# Designing a minibinder for Helicobacter pylori UbiX

How can a small protein grip a surface where hydrophobic side chains lie scattered among charges and amides? This site on the flavin prenyltransferase UbiX of Helicobacter pylori poses that problem: covering nonpolar groups is favorable, but polar groups that lose their water need new partners.

Target sequence: MKLVLGISGASGIPLALRFLEKLPKEIEVFVVASKNAHVVALEESNINLKNAMKDLRPSGTFFNEQDIHASIASGSYGIHKMAIIPASMDMVAKIAHGFGGDLISRSASVMLKEKRPLLIAPREMPLSAIMLENLLKLSHSNAIIAPPMMTYYTQSKTLEAMQDFLVGKWFDSLGIENDLYPRWGMN

Starting binder: GLVSAFEAFLGGDMAFGEFVRQVILNSDEIPYDSEIQDDMVDRIVDYAVESNANAGDAELRRRLAERAKGVARELLPDVRREVARANQ

Computed backbone of the complex, before any changes:
């Protein structure tokens, strides 16, 4: 199975890294982080994103956002699933209106036209009417809109457990088996 | 661009934090899998990470910036060559 992880410049880079870390090892992963994602990682979380990604997933294939001729930009390459975590509202707007000037938006447009699973984790607060309209357009195009919402559902006391819950819910939405959080009714 | 950021930093016209930001924003001027990319990421950006973690230690931060200048001076000829090659 082939999965693309797009990382754009919004708060929540550590969630993308947790997703990459917890992704089942048999899944072939292709990662594209935008320039702004690298800036946000350093400025918000003091993370060298390039090194962090390579350390967490040495078997991954990594691209620059400007590698618009990369294999993952082709529908015939057969990417099975894509997630954009976090999704900046700029990236959401590009995808909602069919702009593909970078590898993340171009790969997402391929997923939409091929009717393949695309998960979008938008991170912005508050949301303008324009931003909400763009998200609705993507939802109507069968994108899964899954914002990284804080939850106390598991009664977890740690940041790691909250991150695992969010990543686990994203895996569920993508049909990826996982044990990242307690399931309701499990004994 | 990437070359001009290196030149400004080495010439004393750009602060270390701004240099790191410009390196990140212009790093796609050279191929992702280039050895120069790894050197920039492994050395220059990691010095910035350590500097940020030690905001209260001005002397350590100055030393880290000086180490980054050493790396930038070492890399500049290769950066010039790769950027020139990419523009052809």
């Amino acid at each position: 199975m082939k999965l693309v992880l797009g990382i754009s410049g919004a708060s929540g880079i550590p969630l993308a890294l947790r997703f990459l870390e917890k992704l089942p090892k048999e899944i072939e992963v292709f990662v594209v982080a935008s320039k702004n994602a690298h800036v946000v990682a350093l400025e918000e979380s003091n993370i060298n994103l390039k090194n962090a990604m390579k350390d967490l997933r040495p078997s991954g294939t990594f691209f620059n956002e400007q590698d618009i001729h990369a294999s993952i930009a082709s529908g015939s390459y057969g990417i099975h699933k894509m997630a954009i975590i976090p999704a900046s509202m700029d990236m959401v707007a590009k995808i909602a209106h069919g702009f593909g000037g970078d590898l993340i938006s171009r790969s997402a447009s391929v997923m939409l036209k091929e009717k393949r699973p695309l998960l979008i984790a938008p991170r912005e607060m508050p949301l303008s009417a324009i931003m909400l309209e763009n998200l609705l357009k993507l939802s109507h195009s069968n994108a899964i809109i899954a914002p990284p919402m804080m939850t106390y559902y598991t009664q977890s006391k740690t940041l790691e457990a909250m991150q695992d819950f969010l990543v686990g819910k994203w895996f569920d939405s993508l049909g990826i088996e996982n044990d990242l959080y307690p399931r309701w009714g499990m004994n | 661009g990437l070359v001009s950021a290196f030149e400004a930093f080495l010439g004393g016209d750009m602060a270390f934090g701004e240099f790191v930001r410009q390196v990140i924003l212009n790093s796609d001027e050279i191929p992702y899998d280039s050895e120069i990319q790894d050197d920039m990421v492994d050395r220059i950006v990691d010095y910035a990470v350590e500097s940020n973690a030690n905001a209260g230690d001005a002397e350590l931060r100055r030393r880290l910036a000086e180490r980054a200048k050493g790396v930038a001076r070492e890399l500049l000829p290769d950066v010039r060559r790769e950027v020139a090659r990419a523009n052809q």

The binder's helix 2 lies against a target helix bearing K35, H38, V39, L42 and E43. The binder's next loop reaches target F62, F63 and N64, and its helix 3 follows target N46 through K54.

All structures and changes in binding here come from computation, not experiment. Each design is made from the baseline, the best design so far, and compared with it. Mutations are always in the binder.

## 1. R21N/Y32D/A53Q

What does R21N/Y32D/A53Q do? It gives a predicted loss. In helix 2, N21 replaces a salt bridge to target E43 with a hydrogen bond. In the loop, D32 gives up tyrosine's packing against target K50, F62, F63 and N64, while position 53 stays peripheral. Either of the first two changes could be responsible.

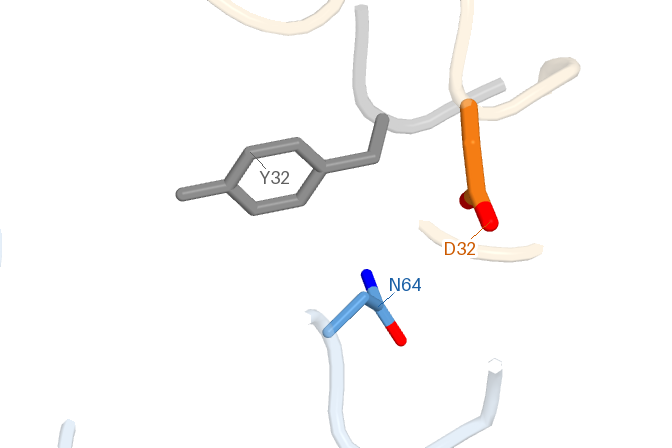
Y32D near target N64, with the old binder laid onto the new pose, the old side chain gray, the new orange and the target blue. The close-ups each come from a single predicted structure, whose polar contacts are dashed; the text counts only contacts that most of the models share.

## 2. I24E/L25E/N52H

How does I24E/L25E/N52H fare? It is predicted to be severely damaging, and no reliable pose emerges. Originally, I24 covers target H38, V39 and L42, L25 meets target V39, and N52 hydrogen-bonds to target N46. Burying carboxylates against that largely nonpolar patch is probably costly, though the histidine may contribute.

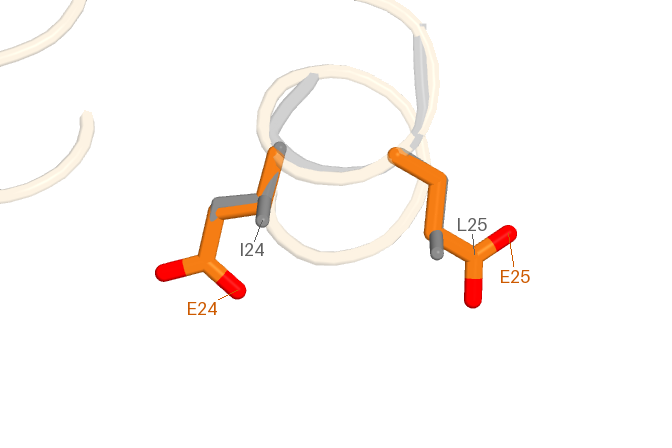
I24E and L25E, with the old binder laid onto the new pose.

## 3. L25F/V45T

What follows from L25F/V45T? The pair is expected to reduce affinity. F25 reaches target K35 as well as V39, and T45 still rests against target N48. However, binder D28 loses packing with target K35 and N64, and Y32 loses its backbone hydrogen bond with target K50. The larger ring may unsettle its neighbors.

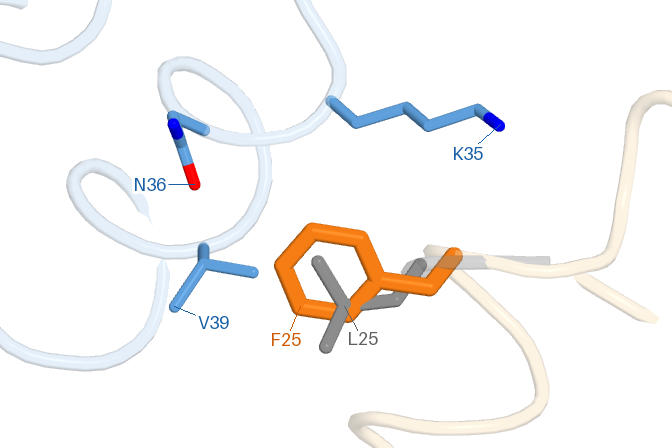
L25F with target K35, N36 and V39.

## 4. Y32P/Q37F

How does the site receive Y32P/Q37F? It is predicted to be tolerated, leaving the baseline in place. Proline surrenders the tyrosine's packing, and F37 in helix 3 only grazes target N64. New contacts, including a salt bridge from binder D42 to target K50, may compensate.

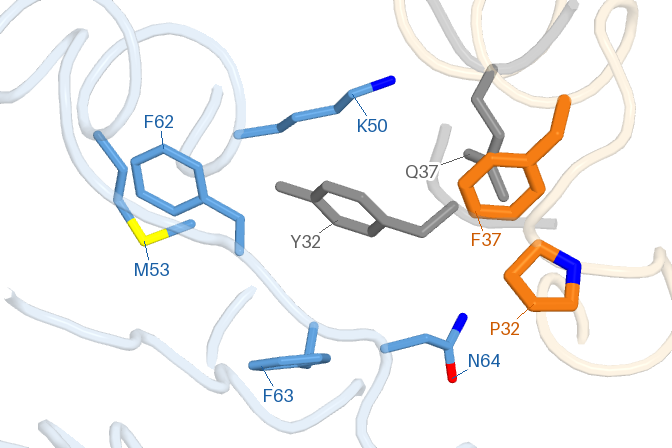
Y32P and Q37F with target K50, M53, F62, F63 and N64.

## 5. D28L/Y32M

What happens with D28L/Y32M? The result is a large predicted loss. Leucine cannot form D28's salt bridge to target K35, and methionine replaces the loop's aromatic ring with a flexible chain. The binder cannot be placed with confidence, so new contacts offer no explanation.

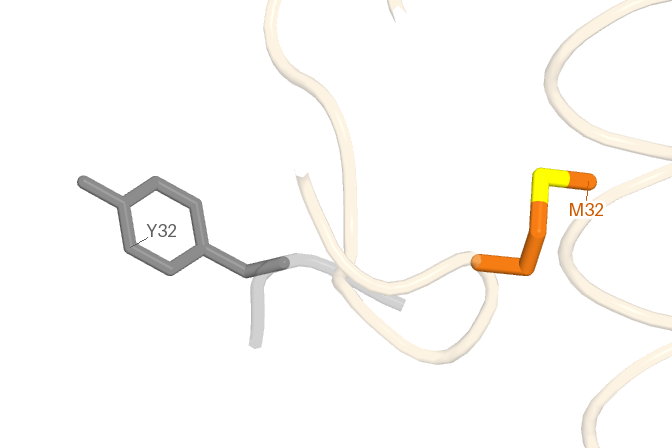
Y32M, with the old binder superimposed on the new pose.

## 6. D38Y/V49M

Does D38Y/V49M change anything? Predicted affinity stays about level, and neither mutation is kept. Along helix 3, M49 extends its packing from target N46 to I47 and N48, while Y38 trades a salt bridge with target K54 for packing against K50. These effects may cancel.

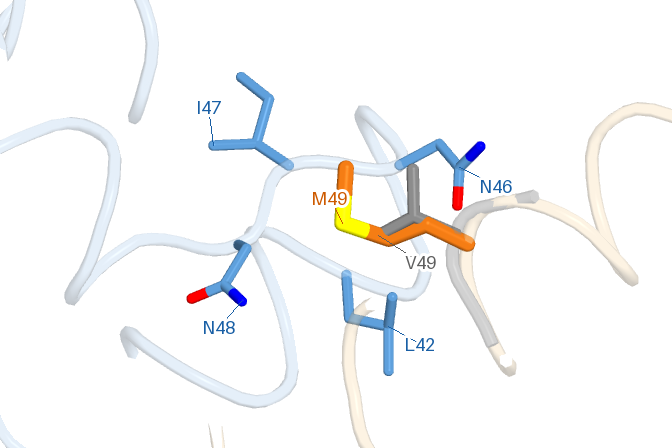
V49M with target L42, N46, I47 and N48.

## 7. V20N/Y32S/A53Y

What comes of V20N/Y32S/A53Y? It is predicted to be damaging. Positions 20 and 53 remain at the fringe, but the short S32 loses the tyrosine's contacts, and binder V41 lets go of target N48 and K50. The loop mutation is the likeliest cause, though it is not isolated.

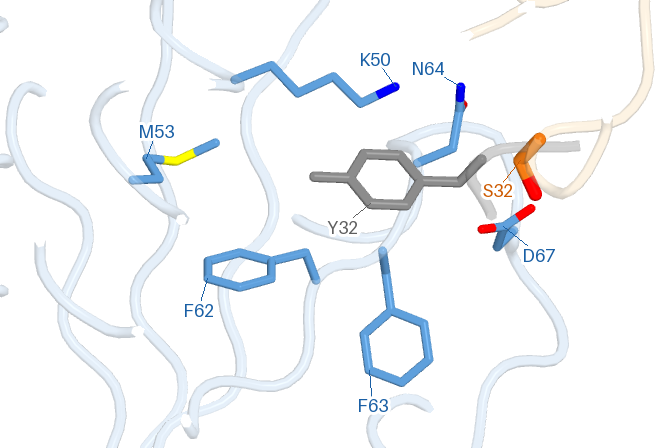
Y32S with target K50, M53, F62, F63, N64 and D67.

## 8. Y32F/Q37N

What is the effect of Y32F/Q37N? It brings a predicted gain and becomes the baseline. F32 preserves the tyrosine's contacts, so the hydroxyl appears dispensable beside the target's phenylalanines. N37 hydrogen-bonds to target K50, which the longer glutamine only brushed, and binder D33 gains a salt bridge to target K54. Either mutation could supply the benefit.

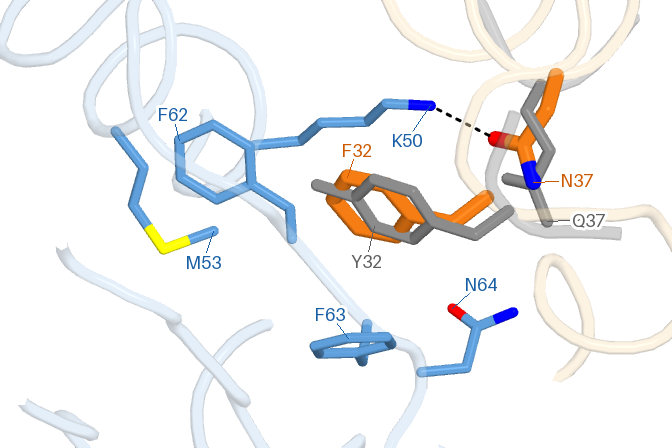
Y32F and Q37N with target K50, M53, F62, F63 and N64.

## 9. V41S/V45I

How does V41S/V45I compare? It is expected to enhance affinity greatly and is carried forward. In helix 3, S41 keeps valine's contacts and adds hydrogen bonds to target N48 and N51, whose amides are natural partners for a hydroxyl. I45 still packs against target N48, and binder I30 gains a backbone hydrogen bond with target N64. The added bonds plausibly help, as may isoleucine's extra bulk.

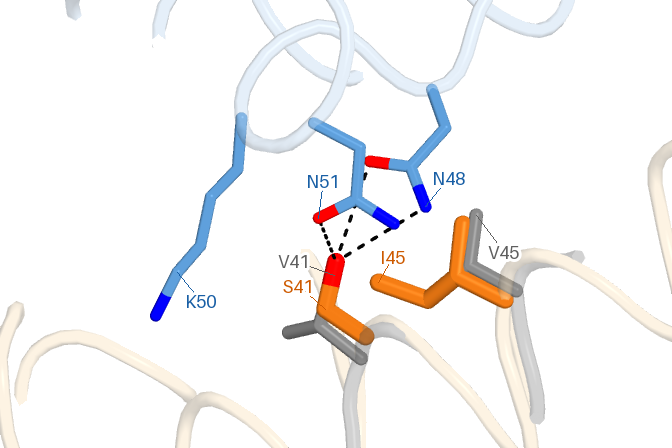
V41S and V45I with target N48, K50 and N51.

## 10. L10I/I36A/A48Q

What does L10I/I36A/A48Q bring? It is predicted to be slightly advantageous, and all three mutations join the baseline. Positions 10 and 36 make no lasting target contact. Q48 reaches target L42, whereas alanine only skimmed target N46, which may explain the small gain.

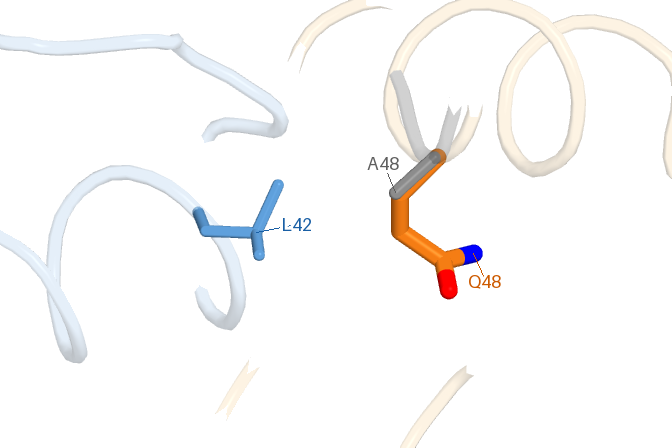
A48Q with target L42.

## 11. D28Q/A53L

Does D28Q/A53L make a difference? Little change in affinity is expected, and the baseline stands. Q28 loses the salt bridge to target K35 and lies against target N64 and Q66, while L53 stays marginal. That salt bridge therefore seems replaceable in this setting.

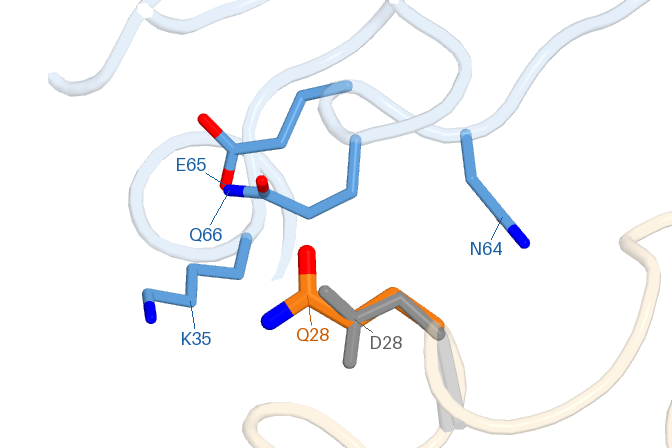
D28Q with target K35, N64, E65 and Q66.

## 12. D42Y/V49L

How does D42Y/V49L perform? It yields a predicted loss. Y42 packs against target N51 where aspartate made a hydrogen bond, and L49 adds contact with target N48. Binder F32 and S41 lose packing with target M53 and K50, respectively. Bulk may be a poor substitute for a polar partner here.

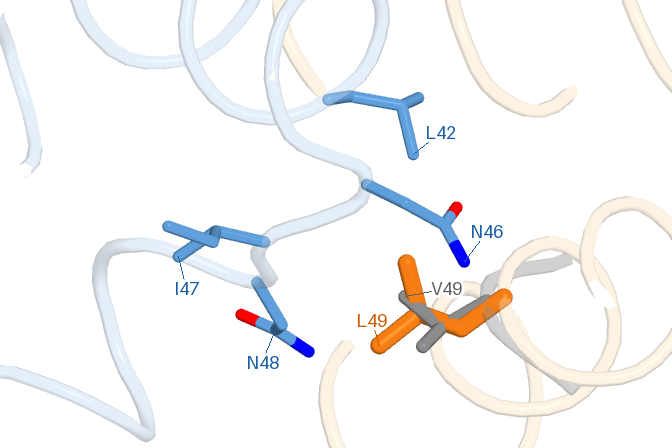
V49L with target L42, N46, I47 and N48.

## 13. D42L/I45Y

What results from D42L/I45Y? It is expected to reduce affinity sharply. L42 in the binder loses the hydrogen bond to target N51. Y45 bonds to the target backbone at H38 and I47, but binder I24, L25 and F32 each lose some packing. The large ring may win its contacts at their expense.

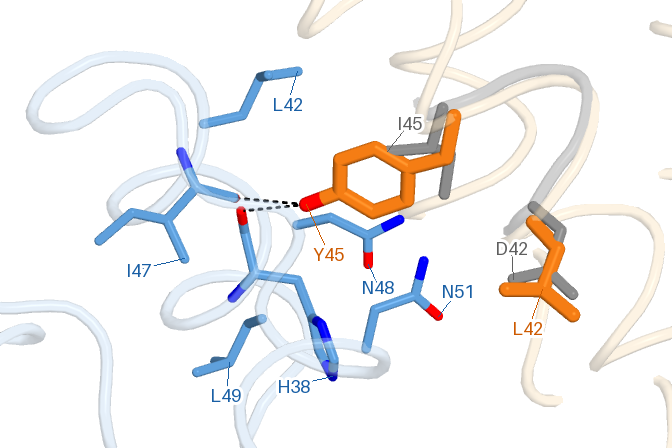
I45Y and D42L with target H38, L42, I47, N48, L49 and N51.

## 14. S41T/I45V/D46N

What do the conservative mutations S41T/I45V/D46N do? Together they are predicted to be damaging. T41 keeps the backbone bond but loses serine's side-chain hydrogen bonds to target N48 and N51. Binder N46 also releases target N51, while V45 still meets target N48. This network seems to require precise geometry as well as polarity.

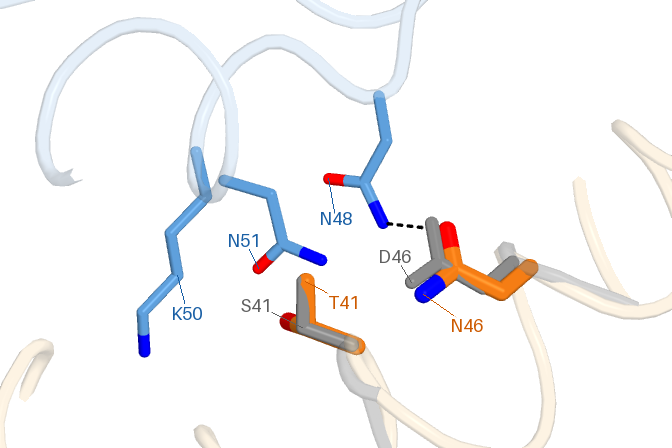
S41T and D46N with target N48, K50 and N51.

## 15. F32P/D38E/D46N

Where does F32P/D38E/D46N lead? To a large predicted loss. P32 sheds most of the ring's packing, E38 loses the salt bridges to target K50 and K54 despite retaining its charge, and binder N46 drops the bond to target N51. Proline is tolerated in design 4, so the damage may reflect these losses together.

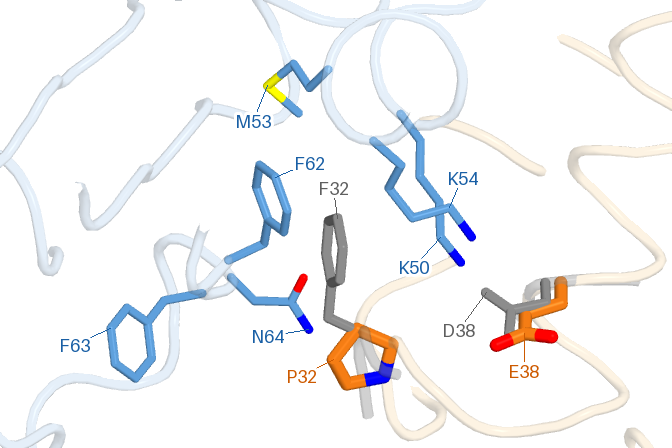
F32P and D38E with target K50, M53, K54, F62, F63 and N64.

## 16. I24Q/D46T/V49L

How does I24Q/D46T/V49L turn out? It is expected to reduce affinity. Q24 retains isoleucine's packing and adds a hydrogen bond to the backbone of target H38, and L49 broadens its contacts. T46, however, loses aspartate's bonds to target N48 and N51, which plausibly outweighs those additions.

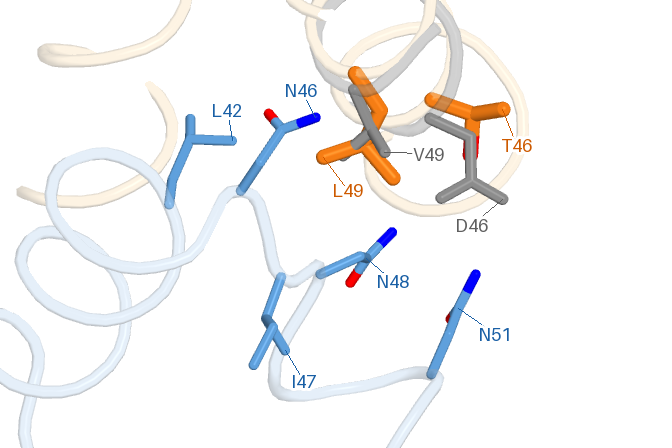
V49L and D46T with target L42, N46, I47, N48 and N51.

## 17. A15D/L60A

What about A15D/L60A? The pair is predicted to be tolerated but is not adopted. Neither position 15, in a loop, nor position 60, in helix 4, steadily touches the target before or after mutation.

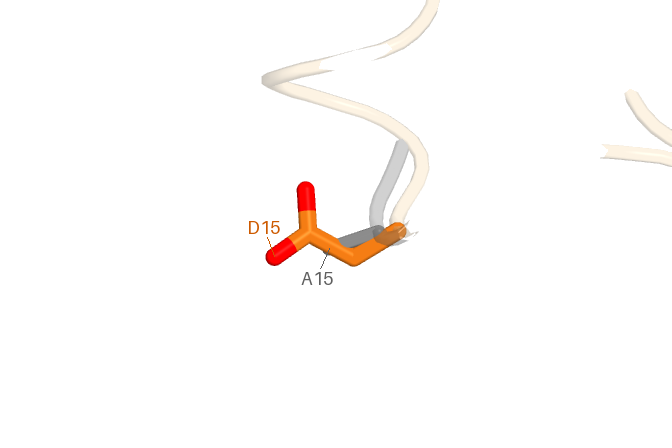
A15D, with no target residue near enough to draw.

## What this target wants

Design 10 is the best overall. It carries L10I/Y32F/I36A/Q37N/V41S/V45I/A48Q, with a confidently modelled interface and a large predicted gain over the start.

Final binder: GLVSAFEAFIGGDMAFGEFVRQVILNSDEIPFDSEANDDMSDRIIDYQVESNANAGDAELRRRLAERAKGVARELLPDVRREVARANQ

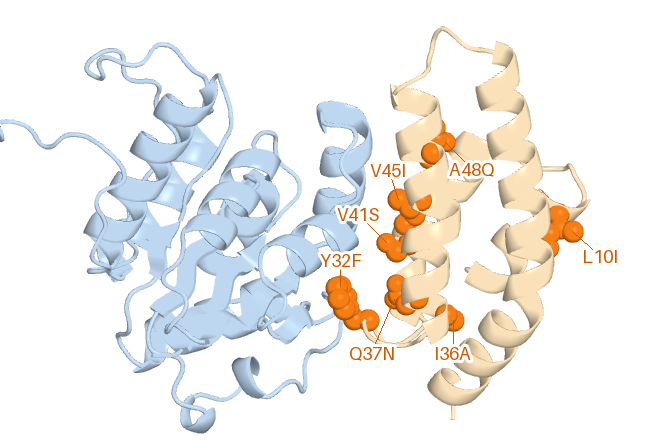
The final complex, with the target pale blue, the binder pale orange and side chains that differ from the start as orange spheres.

Along helix 3, the predictions favor short polar side chains: S41, D42 and D46 for target N48 and N51, and N37 and D38 for target K50. Binder D33 and D38 supply negative charge for target K54.

Around this polar center, they favor nonpolar packing: I24 and L25 against the target helix near V39, I45 against target N48, and F32 beside target F62 and F63. Binder Q48 adds contact with target L42.

The predictions argue against paired glutamates at binder positions 24 and 25, bulky replacements for D42, and probably tyrosine at 45 or small polar residues at 32. Even close substitutes for S41 and D46 appear in designs with predicted losses. Because mutations come in groups, these preferences are inferences, but they suggest that extra packing is a poor trade for the hydrogen bonds to target N48 and N51.